The target is deoxyuridine 5'-triphosphate nucleotidohydrolase from Allacma fusca, an enzyme that hydrolyzes dUTP. The sequence used here may represent one domain of it.

Target sequence: MKVRIALLHPEAHCPTQQYQAAGLDLYSIENKTIFPYGRVTIKTGIAVELPFGTYGQLKERSSMARRGLIVNGGVIDNDYRGEVLVILKNDSYNKVEVKVGTRIGQLLVNPYPHNLEIEVAQELSCTERGDQGFGSSGL

Starting binder, a 68-residue minibinder: GVEDMSDDEIKELAFRIFRREEPELAEKVVSMELVIPKNDEDPDGTVYIVHFYDKDDDSIGPVILKAN

The site on the target comprises strand residues K32, T33 and Y37 through T41, together with loop residues F35, P36 and Y93. It offers aromatic rings, positive charges and accessible backbone, which the binder meets with three strands and a loop. All structures and binding effects described here come from computation, not measurement. Each candidate is compared with its parent, the best design up to that point, and changes always name binder residues.

The first candidate combines V35W and G61I, and its interface is predicted to be far less stable than the parent's. Binder V35, on the first strand, rests against target Y37, while G61, on the third, grazes target F35. With both enlarged, no reliable bound arrangement emerges. Crowding is plausible, but neither change can be singled out.

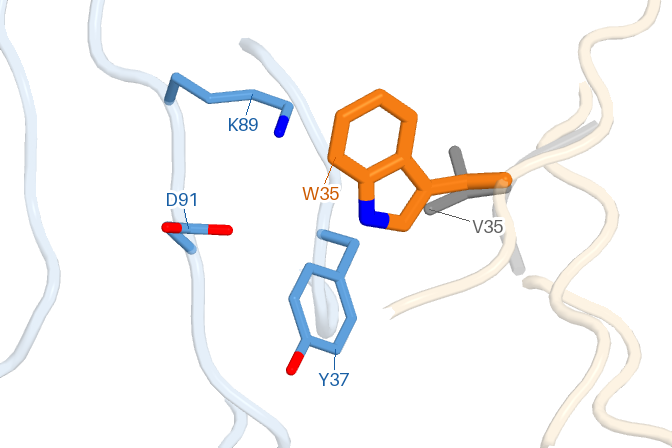
V35W is shown with target Y37, K89 and D91, with the old side chain gray, the new one orange and target residues blue. The close-ups each come from a single predicted structure, whose polar contacts are dashed; the discussion ignores those that don't recur across predictions.

The V35Y and D57L variant looks like a worse binder in the prediction. It puts another large ring at position 35 and removes the salt bridge from binder loop residue D57 to target R39. The model cannot place this binder with confidence, so the new contacts are unknown.

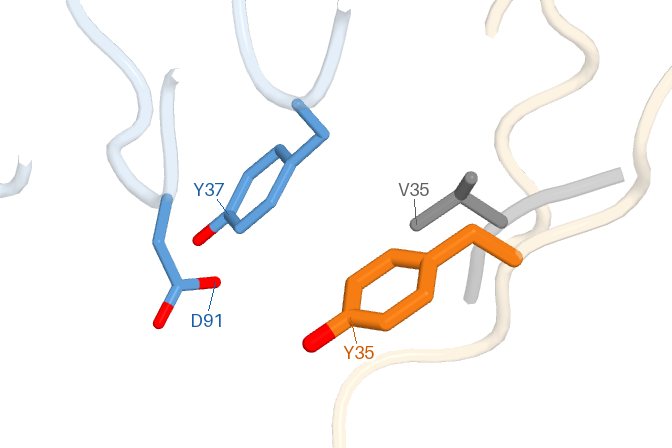
V35Y is shown with target Y37 and D91.

The computed effect of Y53F alone is a reduction in binding. This second-strand ring lies against target R39 with or without its hydroxyl, but binder H51 loses its hydrogen bond to the backbone of target G38. The hydroxyl may help position this part of the binder.

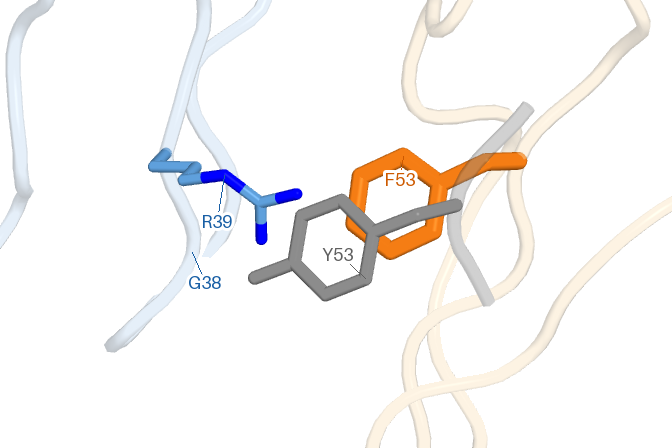
Y53F is shown with target G38 and R39.

After D58V, the modelled interface is far less stable. In the binder's loop, D58 forms a salt bridge with target K32 and a hydrogen bond to the backbone of target T41. A valine side chain can make neither, which may be why no dependable docking is found.

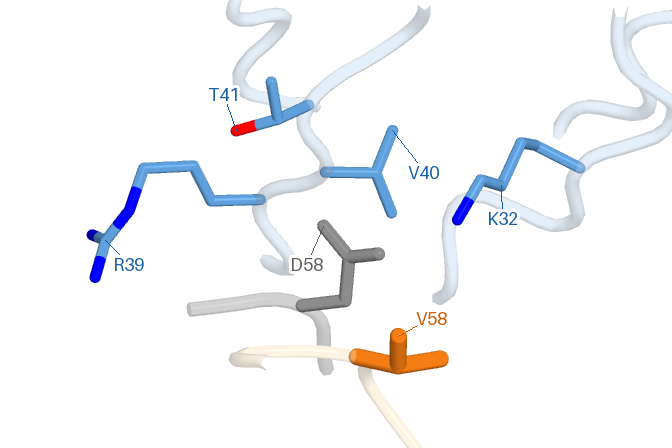
D58V is shown with target K32, R39, V40 and T41.

With P37L and H51N, the candidate is predicted to bind better than its parent. Leucine on the first strand keeps proline's contacts with target Y37 and Y93. On the second strand, asparagine gives up histidine's packing against target F35, Y37 and G38 and its bond to G38, but retains hydrogen bonds to the backbone of target P36 and Y37. A compact amide suits such backbone groups, although the gain could come from either change. Both are carried forward.

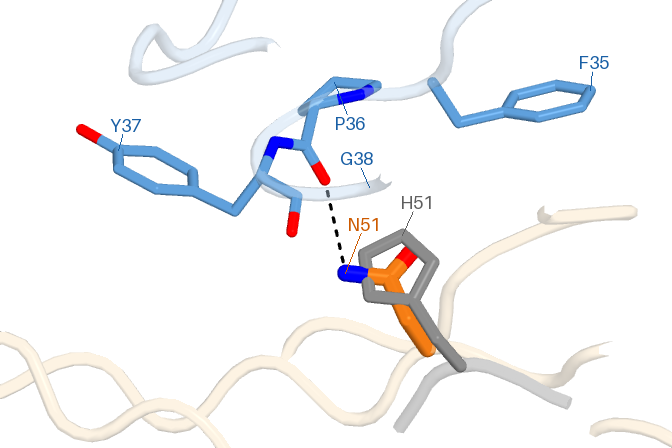
H51N is shown with target F35, P36, Y37 and G38.

The predicted effect of V35A is an improvement. In this parent the valine only brushes target Y37, and alanine does the same, so the contacts do not explain the gain. A preference for a small residue here would fit the earlier candidates carrying large rings. A35 joins the parent.

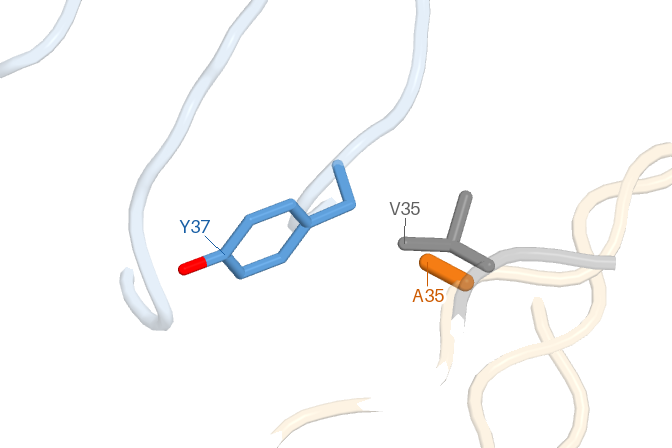
V35A is shown with target Y37.

Pairing I49F with D58Q gives an interface computed to be much less stable. On the second strand, phenylalanine adds target P36 to isoleucine's contact with target Y37. Glutamine, however, trades the salt bridge to target K32 for a hydrogen bond and loses aspartate's contacts with target V40 and T41. Binder S59 also loses its backbone hydrogen bond with target R39. Given D58V, the loop change is the likelier cause, though I49F is not tested alone.

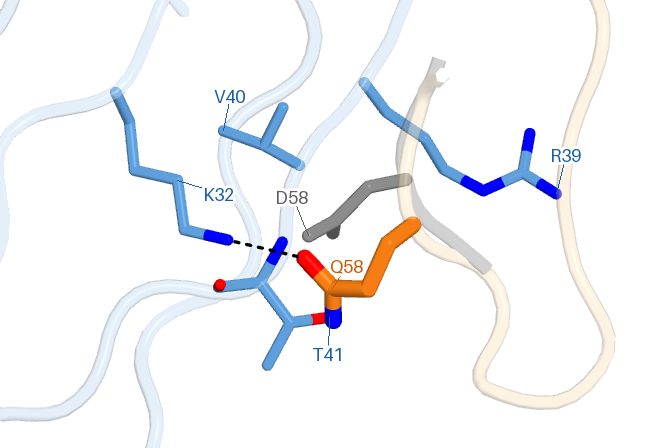
D58Q is shown with target K32, R39, V40 and T41.

The I60T variant looks like a far worse binder in the model. Both side chains make only glancing contact with target F35, and binder S59 even gains a hydrogen bond to the backbone of target R39. The contacts leave the loss unexplained. Perhaps the more hydrophobic isoleucine supports the binder's own fold at the third strand.

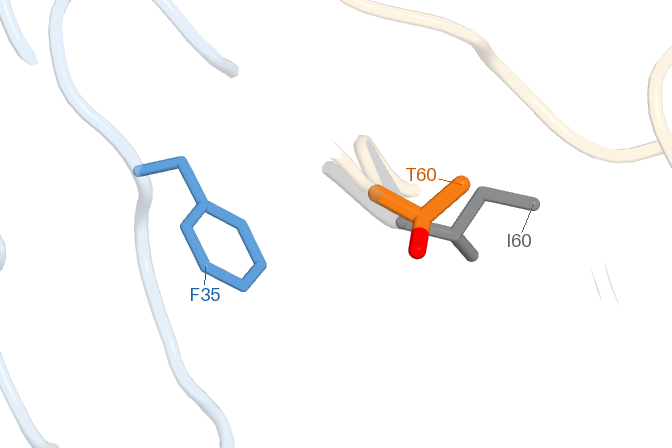
I60T is shown with target F35.

Together, K38P and P62V are expected to improve binding. Binder K38, on the first strand, has no lasting contact with the target, whereas the backbone of P38 hydrogen-bonds to target Y93. Proline restricts the backbone and may hold a carbonyl in position. On the third strand, valine sits against target F35 as proline did. Their contributions cannot be separated, and both are kept.

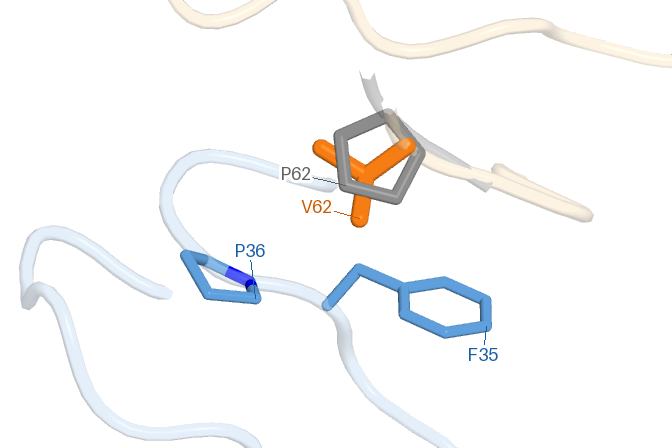
P62V is shown with target F35 and P36.

The interface after N51L and Y53F is predicted to be far less stable. Leucine lies against target Y37 and G38 but cannot make asparagine's hydrogen bonds. Phenylalanine still touches target R39, yet lacks the bond to its backbone that Y53 makes in this parent. Binder L37, P38 and I49 all lose contact with target Y93, while binder S59 gains contacts with target G38 and R39. Nonpolar packing seems a poor substitute for these hydrogen bonds.

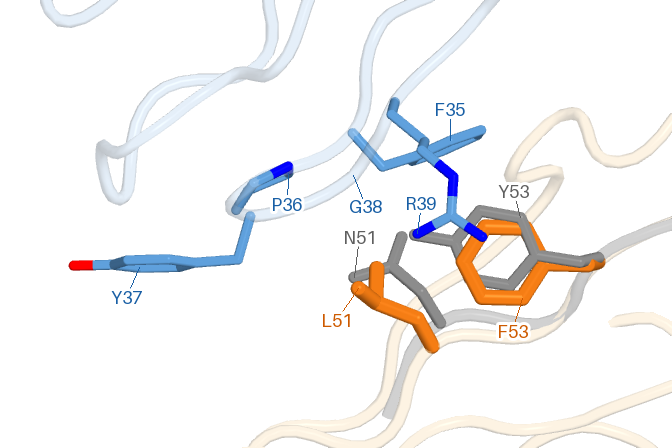
N51L and Y53F are shown with target F35, P36, Y37, G38 and R39.

A candidate carrying D40S and D57K looks neither better nor worse in the prediction, and the parent stays. Binder loop residue 40 loses a faint contact with target Y93, and K57 only skims target R39 where aspartate formed a salt bridge. That bridge appears dispensable, unless the two changes offset each other.

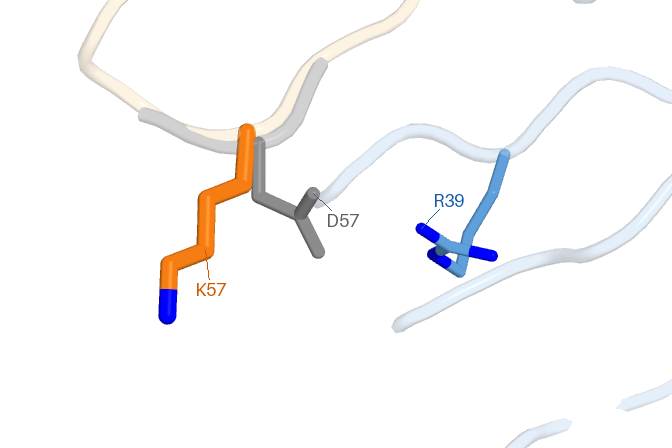
D57K is shown with target R39.

The modelled effect of D58W is a large reduction in binding. Tryptophan lies against target K32 and V40, but the salt bridge and the hydrogen bond to target T41 are gone. Added surface apparently cannot replace a well-placed carboxylate.

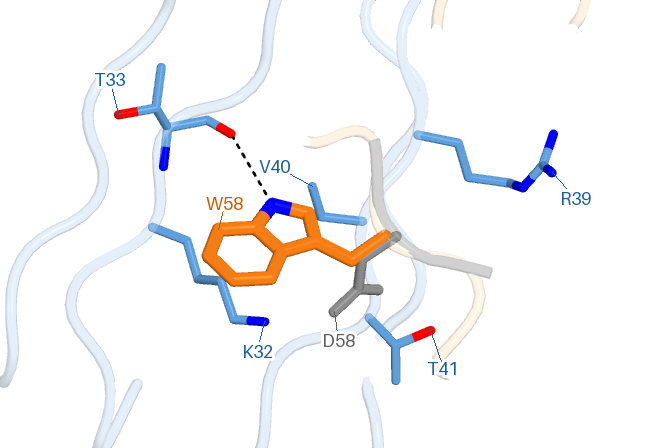
D58W is shown with target K32, T33, R39, V40 and T41.

With E33I and Y53H, the computed interface is less stable. Binder E33, on the first strand, forms a salt bridge with target R39, and Y53 both packs against that arginine and bonds to its backbone. Their replacements scarcely reach it, and binder L37 and P38 lose target Y93. The shorter reach of histidine may matter, but either change could contribute.

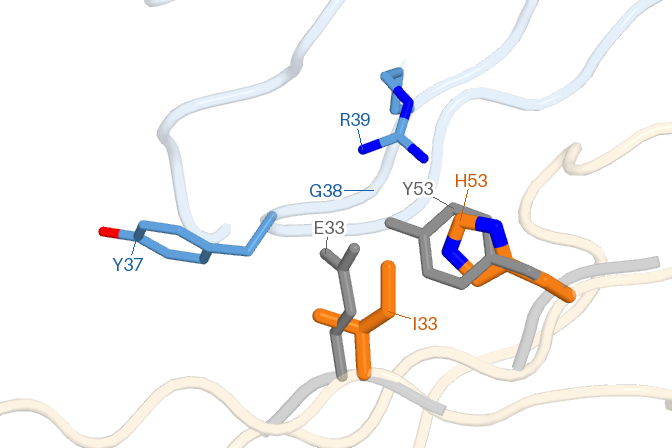
Y53H and E33I are shown with target Y37, G38 and R39.

The D58R variant is predicted to be a much worse binder. Arginine brings a positive charge to a position facing target K32 and makes no persistent contact, while binder S59 loses its backbone bond with target R39. Every replacement tried at 58 removes the negative charge, suggesting that aspartate anchors this loop.

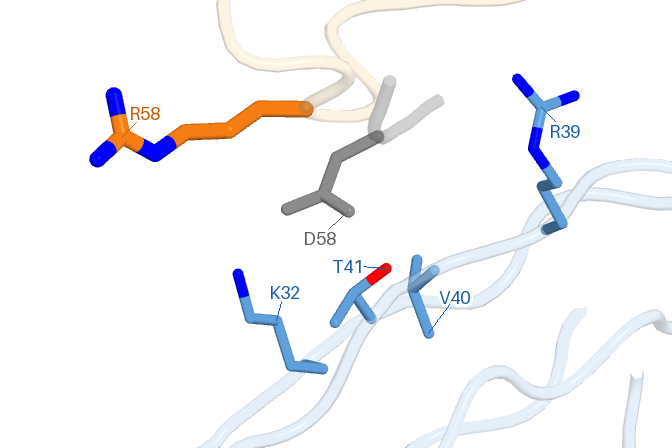
D58R is shown with target K32, R39, V40 and T41.

The predicted effect of G61Y is neutral, so it is not carried forward. Tyrosine, like glycine, has only marginal contact with target F35. The position evidently has room for a ring but draws no benefit from it.

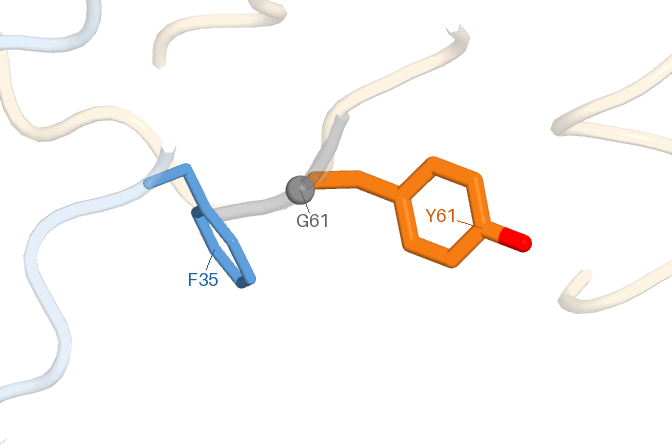
G61Y is shown with target F35.

After E33R, the modelled interface is about as stable as before, and the parent is retained. The salt bridge to target R39 gives way to two neighboring positive charges, and binder S59 gains contact with target G38. This tolerance suggests that the bridge contributes little, and points toward Y53H as the costlier partner of E33I.

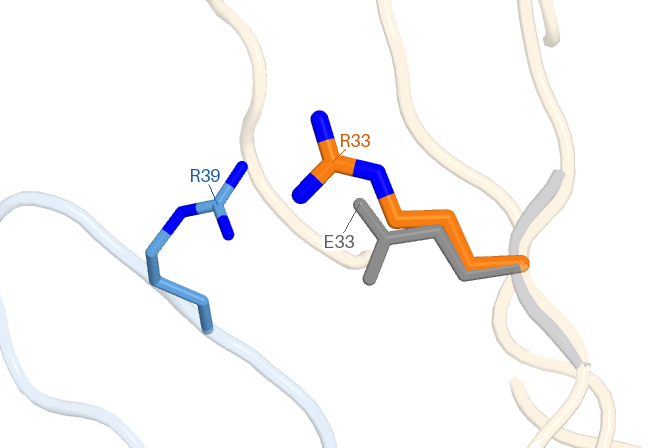
E33R is shown with target R39.

The best design overall carries V35A, P37L, K38P, H51N and P62V. It is predicted to bind far better than the starting design, with a confidently modelled interface.

Final sequence: GVEDMSDDEIKELAFRIFRREEPELAEKVVSMELAILPNDEDPDGTVYIVNFYDKDDDSIGVVILKAN

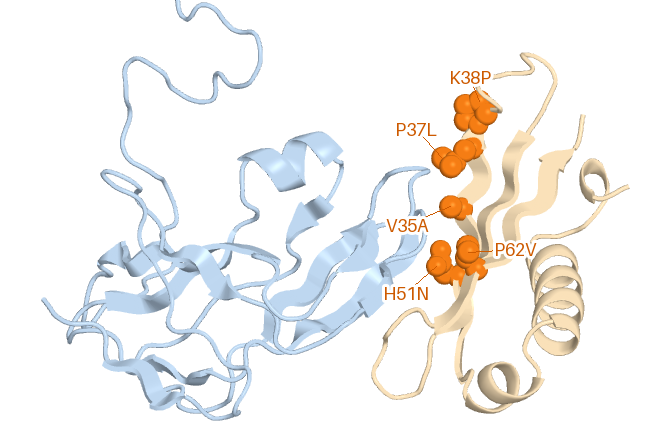
The whole final complex is shown with the target pale blue, the binder pale orange and the side chains that differ from the start as orange spheres.

For this target, the predictions favor precise polar contacts flanked by modest hydrophobic packing. The clearest preference is for aspartate at binder position 58, pairing with target K32 and the backbone of T41. Binder N51 and Y53 supply side chains that hydrogen-bond to the target backbone at P36, Y37 and R39, and binder S59 adds a bond between the two backbones. Around them, aliphatic binder residues L37, V47 and I49 cover target Y37 and Y93, binder P38 bonds to Y93, and binder V62 meets target F35.

The predictions also favor a small side chain at binder position 35 and isoleucine over threonine at 60. Binder position 61 tolerates tyrosine, and the salt bridges from 33 and 57 to target R39 appear optional. The changes to avoid are replacing D58, removing the hydroxyl of Y53 and, less certainly, making 51 nonpolar or 35 bulky.